Study questions on a minibinder for dTDP-4-dehydrorhamnose 3,5-epimerase

The surface covered by this 71-residue minibinder is mostly β-strand. Greasy side chains, among them the target's Phe19, Val41, Phe61, Leu90, Leu92 and Leu94, form its middle, and charged ones, including Asp68, Arg71, Glu75, Arg28 and Lys31, are scattered around them. The target is dTDP-4-dehydrorhamnose 3,5-epimerase from Acidimicrobiia. Nobody has measured binding here: the structures and the effects described both come from a structure prediction model.

Target sequence: MKATRSDAAGFAEVHEAYFSRVDPDAVRAWKRHSEMTVNVVVPVGHVRFVVAVDDETFQEFDLGPEHDYGRLTIEPGIWFGFKGGEEGGLVLNLANILHRPDEADGAELEHFDYIW

Starting binder: QNKIRNYGPGIRLVDLSEKSIEIVKELIKLYIEQVKSGSAIYDEEEDITYIKVSPELYKEIEEELFPDELQ

A model of the two together, with the target as the first chain:
């Protein structure tokens, strides 16, 4: 499923990619998608992703070209958040450019006992 | 070949291949160009910037970054 289709002459189709800038030390947590599988890469800078395995257990992923330079996949139903490193970072979201069904739940930082 | 590291049900980290890294570099270039030209679309509510990619690049993304996930 495509997010946008341009009516521009000379183009039959337009596809999109999604980027988020994360400021240094900025925290965005906690999120959980009911349908979307999250696929992210941090191609610039450093962003730490944190995934709640359960109420007291967390997995940390330091993503970036000078850190773990890979694609992190988080399936639906799993709570996660992220924090920008000292110089911040750029997140490339590869969640199937097909659509953005935003059925995400949000929770406040104190929902989990994680120290950012 | 991508290395897959499993961290429990539903959580995976896959190393980027050389070709995947080149695709990501091209996406960064497009991001910078489209933000600079004003053609990128910023969603304030989600704090997300959308950029346009050609059909050819999109096919490379599907084949190299999501070989088994876009079916």
């Amino acid at each position: 499923m495509k997010a946008t289709r341009s009516d521009a002459a000379g183009f039959a189709e337009v596809h999109e990619a999604y980027f988020s800038r994360v400021d240094p030390d900025a925290v965005r947590a906690w999120k959980r998608h009911s349908e979307m599988t999250v696929n992210v890469v941090v191609p610039v800078g450093h962003v730490r992703f944190v995934v709640a395995v359960d109420d007291e257990t967390f997995q940390e992923f330091d993503l970036g070209p000078e850190h773990d330079y890979g694609r992190l996949t988080i399936e639906p139903g799993i709570w996660f958040g992220f924090k920008g490193g000292e110089e911040g970072g750029l997140v490339l979201n590869l969640a199937n450019i097909l659509h953005r069904p935003d059925e995400a739940d949000g929770a406040e930082l104190e929902h989990f006992d994680y120290i950012w | 070949q991508n290395k897959i590291r499993n961290y429990g049900p539903g959580i995976r980290l896959v190393d980027l291949s050389e070709k995947s890294i080149e695709i990501v570099k091209e996406l960064i270039k497009l991001y910078i160009e489209q933000v600079k030209s004003g053609s990128a679309i910023y969603d304030e509510e989600e704090d997300i910037t959308y950029i346009k990619v050609s059909p050819e690049l999109y096919k490379e993304i599907e084949e190299e970054l999501f070989p088994d996930e876009l079916q």

In the starting model, two binder strands pair with target strands through backbone hydrogen bonds: residues 12 and 14 with the target's Thr73 and Arg71, and residues 49 and 51 with its Phe19 and Ala17. Each candidate below alters the running best. A candidate predicted to bind better replaces it, with all its substitutions; otherwise the running best stands.

The first candidate combines Gly10 to Lys, Ile28 to Thr and Ile48 to Arg. Loop residue Gly10 shares a backbone hydrogen bond with the target's Glu75, helix residue Ile28 lies against Pro43, and strand residue Ile48 lies against Tyr18. What are these substitutions likely to do to binding?

Prediction: Likely enhance it. All three carry forward. Lys10 keeps the backbone bond and now also contacts Glu75 and Ile78, while Arg48 stays on Tyr18 despite nearby Lys31. Attraction between Lys10 and Glu75 may contribute, though the three changes were not separated.

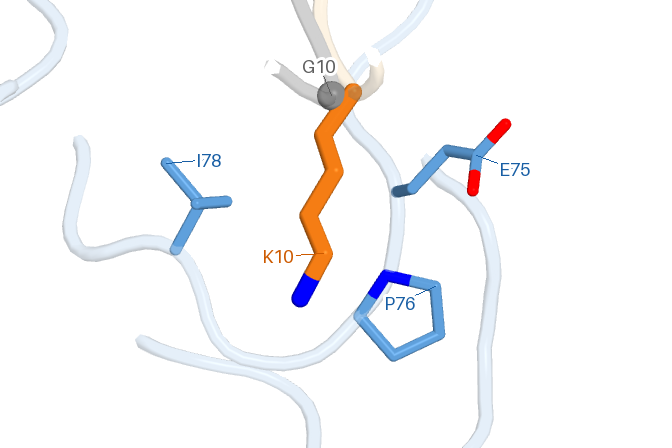
Close-up of Gly10 to Lys, with the old side chain gray, the new one orange, and the target's Glu75, Pro76 and Ile78 blue. In every panel, a dashed line is a polar contact in that particular model; a bond that most other predictions lack is treated as absent in the text.

Next come Asp15 to Tyr, Ile51 to Leu, Glu62 to Asp and Leu65 to Glu. Asp15 only grazes the target's Tyr69 and Gly70; Ile51 covers Ala17 and Phe19; Glu62 has no steady contact; Leu65 offers a backbone hydrogen bond to Arg71. What is the net effect on binding when the running best is altered this way?

Prediction: A net loss in binding. Tyr15 reaches Asp68 and Glu65 forms a salt bridge with Arg71, yet Leu51 no longer covers Ala17. That lost greasy contact may matter, but the new contacts leave the result largely unexplained.

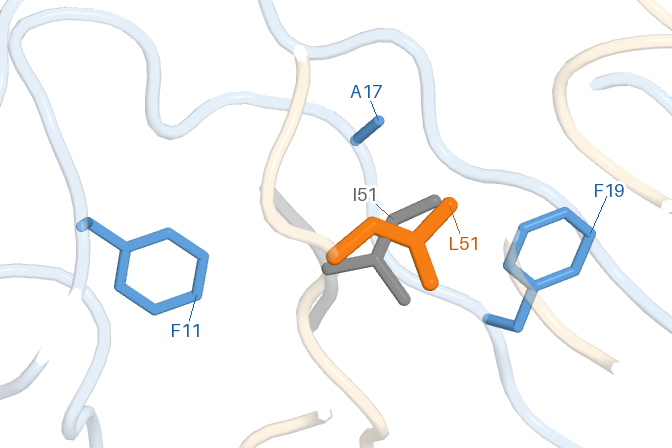
Close-up of Ile51 to Leu beside the target's Phe11, Ala17 and Phe19.

Another candidate carries Leu13 to Asn, Leu16 to Phe and Asp68 to Leu. Leu13, on a strand, touches the target's Asp68, Gly70, Arg71 and Leu72. Leu16 sits against Val41, Tyr69 and Gly70, and the binder's own Asp68 makes a salt bridge with Arg71. Is this variant likely to gain or lose affinity for the target?

Prediction: Likely to lose a great deal of affinity. Asn13 contacts only Phe61, Phe16 keeps its neighbors and adds Arg71, and Leu68 touches nothing steadily. Polar asparagine is probably a poor match for a site that leucine fills with greasy contact.

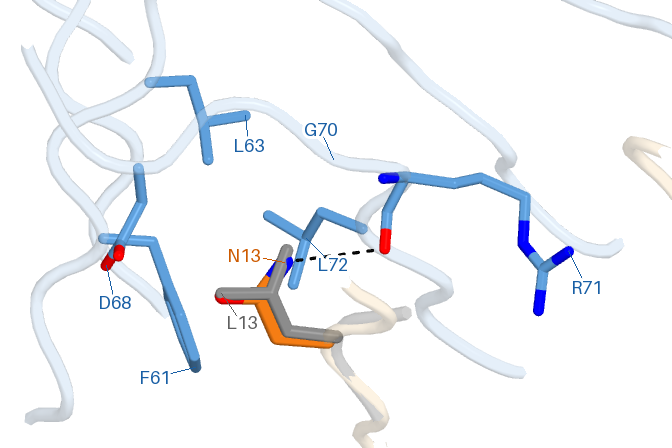
Close-up of Leu13 to Asn with the target's Phe61, Leu63, Asp68, Gly70, Arg71 and Leu72.

Consider Thr49 to Lys, Lys52 to Trp, Val53 to Arg and Leu65 to Lys. Thr49 shares a backbone bond with the target's Phe19, Lys52 grazes His15, Val53 both bonds through its backbone and lies against His15, and Leu65 gives its backbone bond to Arg71. Had the designers chosen this set, would the binder have held the target more firmly?

Prediction: No, far less firmly. Arg53 gains a salt bridge with Glu16, but Lys65 loses the bond to Arg71, and neighboring Phe66 loses its contacts with Asn39 and Arg71. A positive charge at 65, near Arg71, is a plausible cause among four changes.

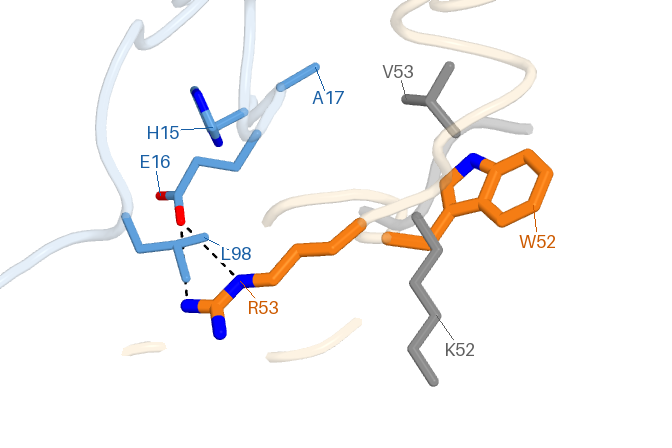
Close-up of Lys52 to Trp and Val53 to Arg near the target's His15, Glu16, Ala17 and Leu98.

Suppose Tyr7 to Pro, Thr49 to Ser and Val53 to Met were introduced together. Tyr7, in a loop, covers the target's Gln59 and Phe61; Thr49 pairs with Phe19 through its backbone; Val53 bonds with and touches His15. What would happen to binding?

Prediction: Probably little change at all. Pro7 has no steady contact, Ser49 keeps its pairing, and Met53 moves to Ala17. Leu13 gains Phe61 and Leu63, greasy contact that may offset what is lost.

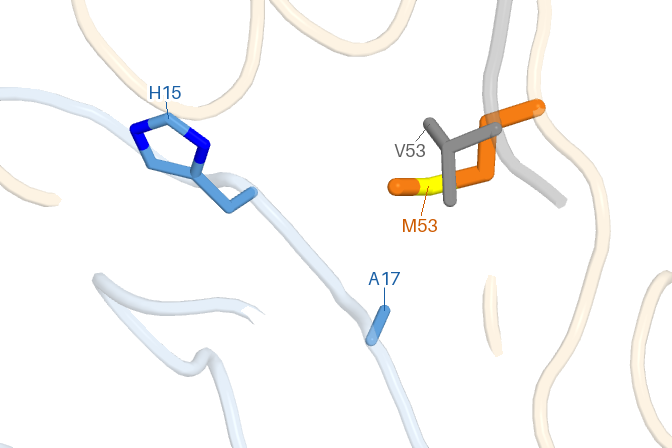
Close-up of Val53 to Met with the target's His15 and Ala17.

Here a single substitution is tried, Glu62 to Arg, on the second helix, where the glutamate has no steady contact with the target. What is it likely to do to binding?

Prediction: Likely nothing. Arg62 makes no steady contact either, so even a reversal of charge appears to have little to act on.

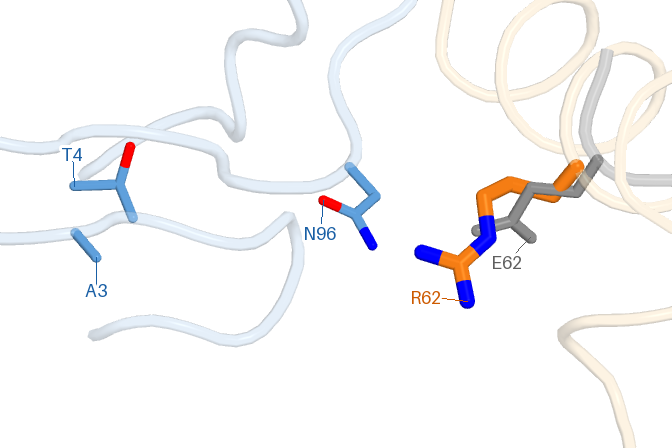
Close-up of Glu62 to Arg near the target's Ala3, Thr4 and Asn96.

The next set is Tyr31 to Leu, Arg48 to Gln, Ile51 to Tyr and Ile61 to Trp. Tyr31 rests on the target's Phe19 and Leu90, Arg48 on Tyr18, and Ile51 on Ala17 and Phe19, while Ile61 brushes Leu94. What is the net effect on binding?

Prediction: A large net loss. Leu31 gives up Leu90; Gln48 and Tyr51 keep their neighbors, and Trp61 gains Ala17 and Leu94. The added bulk at 51 and 61 may fit badly, but the contacts do not settle it.

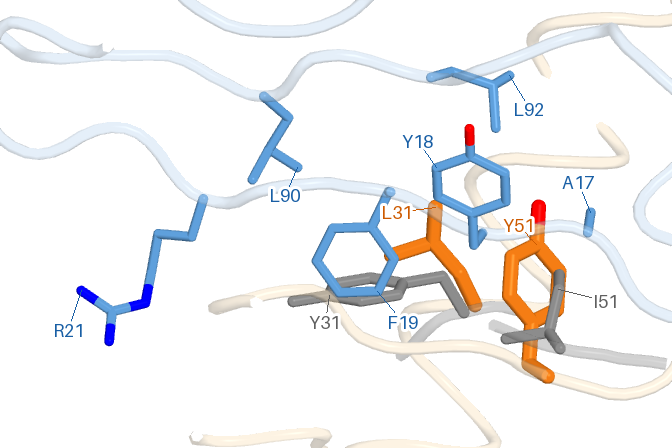
Close-up of Ile51 to Tyr and Tyr31 to Leu among the target's Ala17, Tyr18, Phe19, Arg21, Leu90 and Leu92.

Assess a candidate with Lys10 to Ala, Val14 to Ile, Leu16 to Ser and Tyr31 to Met. Lys10 contacts the target's Glu75 and Ile78, Val14 pairs with and touches Arg71, Leu16 covers Val41, Tyr69 and Gly70, and Tyr31 covers Phe19 and Leu90. Is it likely to gain or lose affinity?

Prediction: Likely to lose affinity, and by a wide margin. Ala10 drops Ile78, Ile14 keeps only its backbone pairing, and Met31 drops Leu90. Ser16 hydrogen-bonds to the backbone of Tyr69 but abandons the greasy contacts, perhaps the costliest exchange.

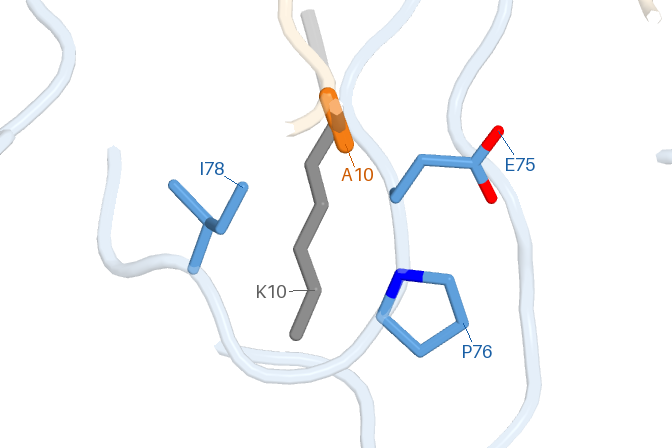
Close-up of Lys10 to Ala with the target's Glu75, Pro76 and Ile78.

Now take Tyr31 to Met, Thr49 to Trp, Tyr58 to Leu and Asp68 to Gln. Tyr31 lies on the target's Phe19 and Leu90, Thr49 pairs with Phe19, Tyr58 sits on His15, and the binder's Asp68 bridges to Arg71. With these, would the binder hold on more firmly?

Prediction: No, about as firmly as before. Met31, Trp49 and Leu58 keep the listed contacts. Gln68 loses its salt bridge, but Glu69 forms one with the same arginine, which may compensate.

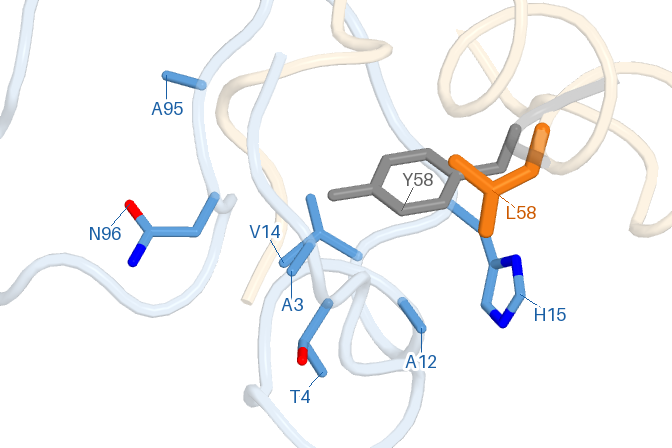
Close-up of Tyr58 to Leu near the target's Ala3, Thr4, Ala12, Val14, His15, Ala95 and Asn96.

Suppose Leu30 to Asn, Ile41 to Glu, Tyr58 to Lys and Glu69 to Leu were introduced. Only Tyr58 has a steady contact, with the target's His15. What would happen to binding?

Prediction: It would likely improve, and all four carry forward. Yet none of the new side chains makes a steady contact. Asp47 gains a backbone bond to Ser20 while Val53 loses one with His15, so the interface does not explain the gain, nor can it be assigned to one change.

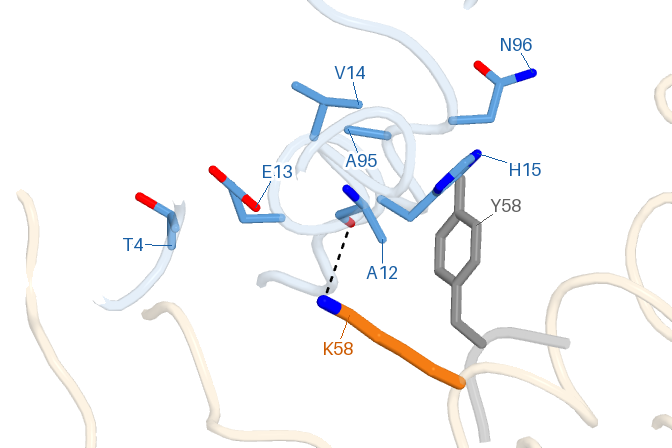
Close-up of Tyr58 to Lys near the target's Thr4, Ala12, Glu13, Val14, His15, Ala95 and Asn96.

What are Tyr7 to Phe, Arg48 to Ile, Tyr50 to Phe and Leu69 to Glu likely to do to binding? Tyr7 covers the target's Gln59 and Phe61, Arg48 hydrogen-bonds to Tyr18, Tyr50 lies on Glu16 and Tyr18, and Leu69 is without steady contact.

Prediction: Likely nothing. Phe7 keeps Phe61 only, Ile48 and Phe50 both add His99, and Glu69 reaches Ala12. New greasy contact with His99 may balance the lost hydrogen bond.

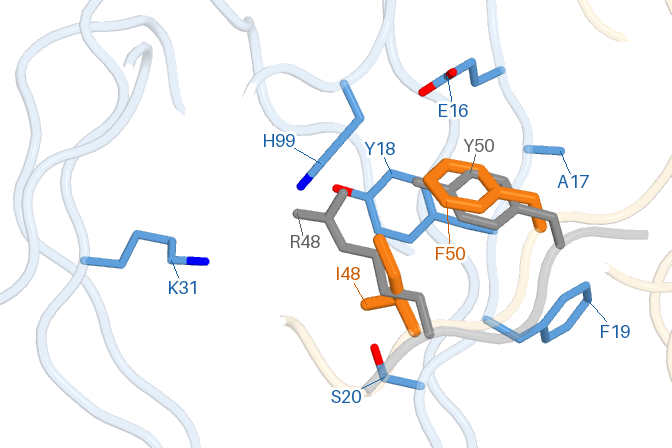
Close-up of Arg48 to Ile and Tyr50 to Phe with the target's Glu16, Ala17, Tyr18, Phe19, Ser20, Lys31 and His99.

Glu18 to Asp, Ser39 to Thr and Glu62 to Arg all fall at positions with no steady target contact. What is the net effect when the running best takes on all three?

Prediction: No net effect. Asp18 and Thr39 remain out of contact, and Arg62 just grazes the target's Glu13. Leu16 loses Val41, but with so little else altered, a level result is unsurprising.

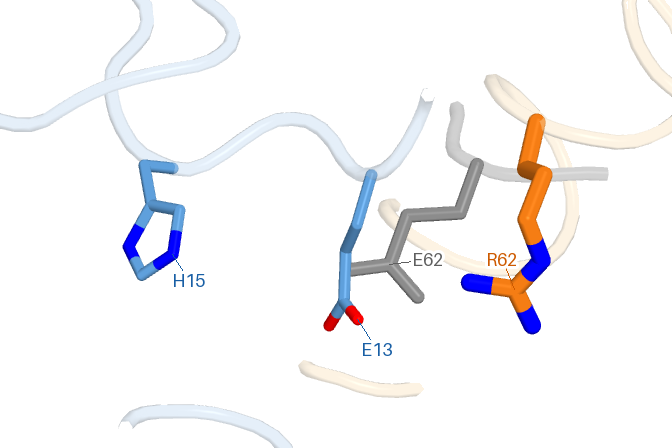
Close-up of Glu62 to Arg with the target's Glu13 and His15.

Assess Glu62 to Gln, Asp68 to Thr and Leu69 to Phe. Of the three, only the binder's Asp68 has a steady contact, its salt bridge with the target's Arg71. Is affinity likely to rise or fall?

Prediction: Likely neither; affinity probably holds. Thr68 loses the bridge, Phe69 finds no partner, and Gln62 skims residues 11 to 14. Phe66 gains Phe11, an aromatic contact that may help make up the difference.

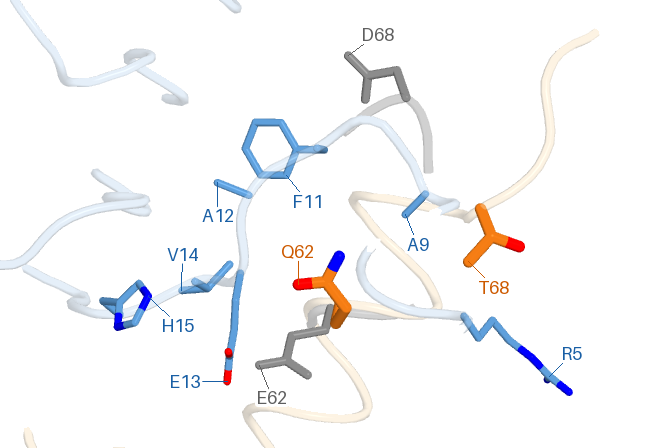
Close-up of Glu62 to Gln and Asp68 to Thr near the target's Arg5, Ala9, Phe11, Ala12, Glu13, Val14 and His15.

Had the designers chosen Tyr7 to His, Asp47 to Glu and Phe66 to Met, would the binder have gripped more firmly? Tyr7 covers the target's Gln59 and Phe61; Asp47 has a salt bridge with Arg28 and a backbone bond to Ser20; Phe66 touches Asn39, Arg71 and Leu94.

Prediction: No, with about the same hold. His7 merely grazes Gln59, Glu47 keeps both bonds, and Met66 loses only Arg71. Keeping the negative charge at 47 and a greasy chain at 66 probably preserves most of the interaction.

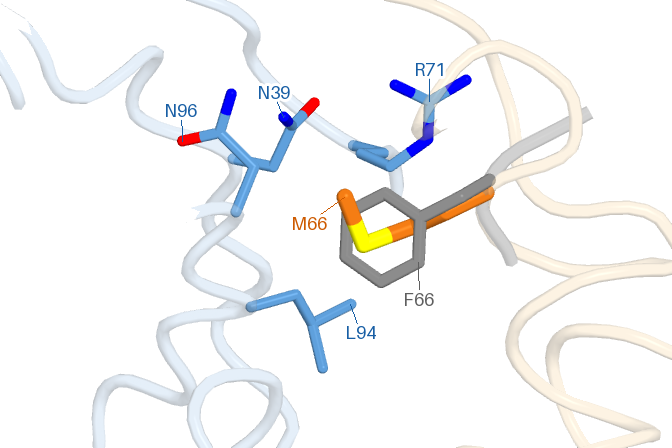
Close-up of Phe66 to Met with the target's Asn39, Arg71, Leu94 and Asn96.

Suppose Lys25 to Arg, on the first helix, were introduced alone. The lysine has no steady contact with the target. What would happen to binding?

Prediction: Little change is expected. Arg25 also stays out of contact and carries the same charge. The backbone bond from Asp47 to the target's Ser20 disappears without visible cost.

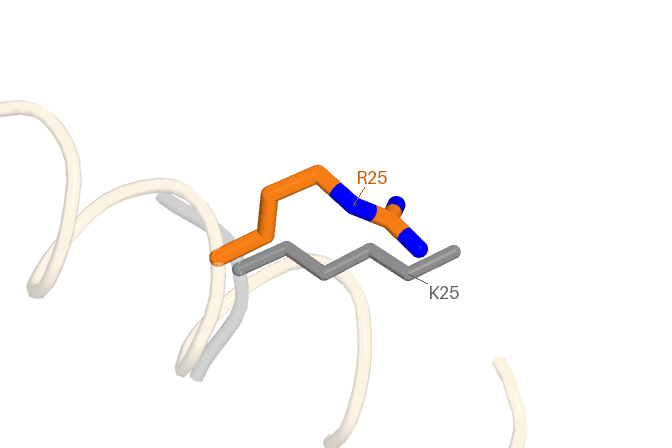
Close-up of Lys25 to Arg, with no target residue close enough to be drawn.

Val14 to Ile, Leu27 to Arg, Asp47 to Leu and Lys58 to Ser form another candidate. Val14 pairs with and touches the target's Arg71, Leu27 lies on Leu92, Asp47 bridges to Arg28, and Lys58 has no steady contact. What is this set likely to do to binding?

Prediction: Likely diminish it severely. The model cannot place this binder on the target with confidence, so no new contacts can be trusted. Putting a charged arginine where leucine met Leu92 is one plausible cause, unproven among four changes.

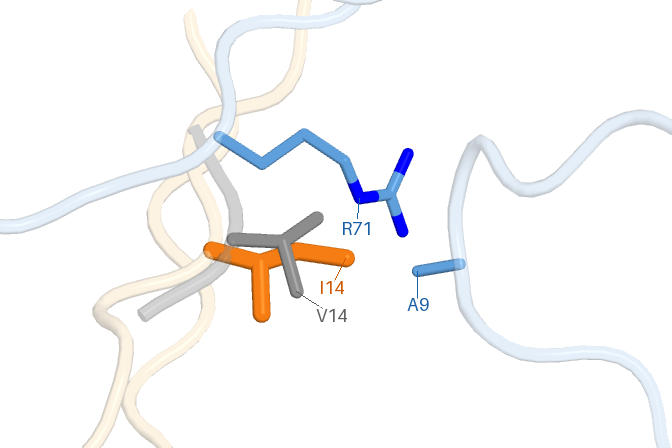
Close-up of Val14 to Ile with the target's Ala9 and Arg71.

What is the net effect of Leu13 to Tyr, Leu16 to Asp and Val24 to Ile? Leu13 touches the target's Asp68, Gly70 and Leu72; Leu16 covers Val41, Tyr69 and Gly70; Val24 covers Val41, Pro43 and Leu92.

Prediction: A net loss in binding. Tyr13 actually gains contacts, including a hydrogen bond to the backbone of Gly70, and Ile24 trades Leu92 for Tyr69. Asp16 retains only Gly70, and a charged chain in that greasy pocket is the likelier culprit.

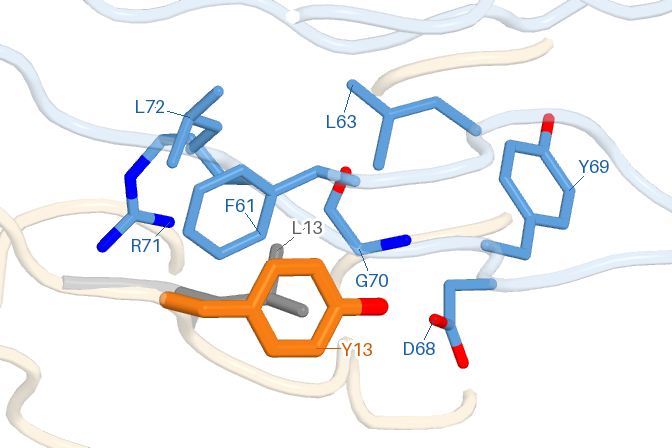
Close-up of Leu13 to Tyr with the target's Phe61, Leu63, Asp68, Tyr69, Gly70, Arg71 and Leu72.

Assess Lys10 to Gly, Thr49 to Ile, Tyr50 to Phe and Ile51 to Val. Lys10 bonds with and touches the target's Glu75 and also meets Ile78; Thr49 pairs with Phe19; Tyr50 lies on Glu16 and Tyr18; Ile51 pairs with Ala17 and covers it and Phe19. Does affinity rise or fall?

Prediction: Likely to lose affinity. All the backbone pairings survive, and Phe50 keeps its neighbors, but Gly10 has no side chain to meet Glu75 or Ile78, and the smaller Val51 no longer covers Ala17. Reduced side-chain contact is a reasonable, unisolated explanation.

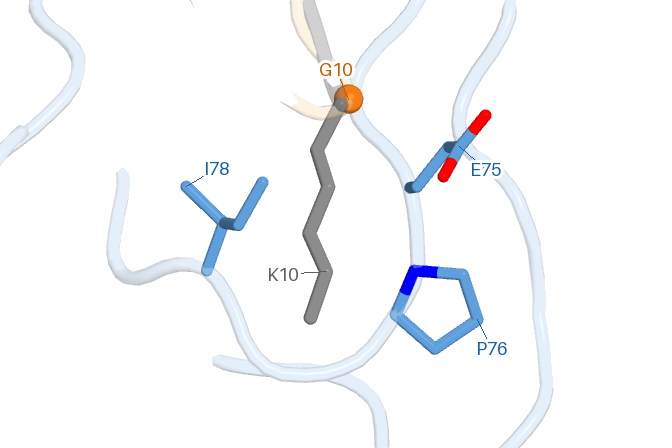
Close-up of Lys10 to Gly with the target's Glu75, Pro76 and Ile78.

Had the designers chosen Pro67 to Lys alone, on the second helix, would the binder have held on more firmly? The proline has no steady target contact.

Prediction: Yes, more firmly, and Lys67 carries forward. It touches nothing steadily itself, but nearby Phe66 gains the target's Ala12 and Leu69 gains Arg71, while Leu13 gains Phe61. The benefit belongs to this substitution; an indirect effect on its neighbors is only an inference.

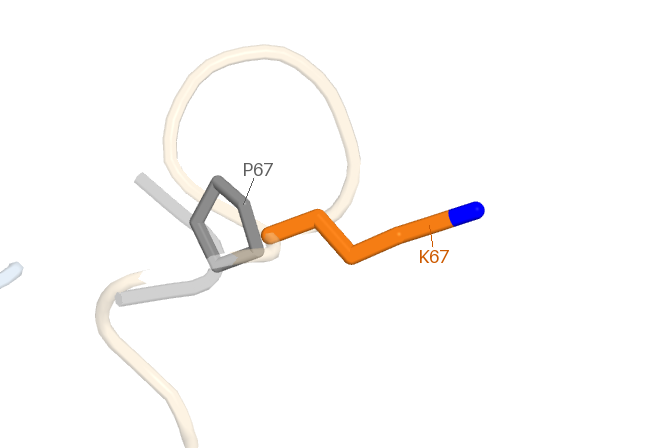
Close-up of Pro67 to Lys, with no target residue close enough to be drawn.

The running best is now the overall best, predicted to bind far better than the starting design. It carries Lys10, Thr28, Asn30, Glu41, Arg48, Lys58, Lys67 and Leu69.

Final binder: QNKIRNYGPKIRLVDLSEKSIEIVKELTKNYIEQVKSGSAEYDEEEDRTYIKVSPELKKEIEEELFKDLLQ

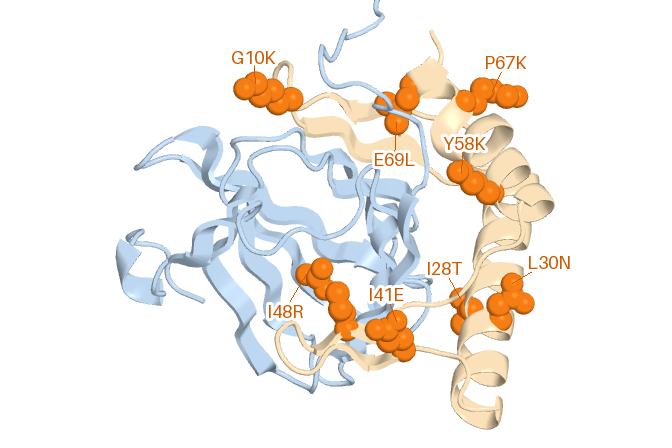
The whole final complex, with the target pale blue, the binder pale orange, and the side chains that differ from the start shown as orange spheres.

What does this target want from a binder? The predictions favor greasy side chains at the center: leucine at 13 and 16, valine at 24, leucine at 27, isoleucine at 51 and a large greasy residue at 66. Polar or charged replacements at 13, 16 and 27 appear only in losing sets, though always with other changes. Leucine also looks best at 65, where both charged replacements were in losing candidates. Position 31 is less certain: methionine appears once in a level result and once in a large loss.

Around that center, charge should match the target. Lys10 suits Glu75, and alanine or glycine there appears only in losing sets. An acid at 47 suits Arg28. The salt bridge from the binder's Asp68 to Arg71 seems dispensable, since glutamine and threonine each leave predicted binding level. Positions 7 and 62 also tolerate change. Backbone pairing at 12, 14, 49 and 51 is worth preserving, but it does not rescue poor side chains. Finally, residues that never touch the target can still matter, as Lys67 shows on its own.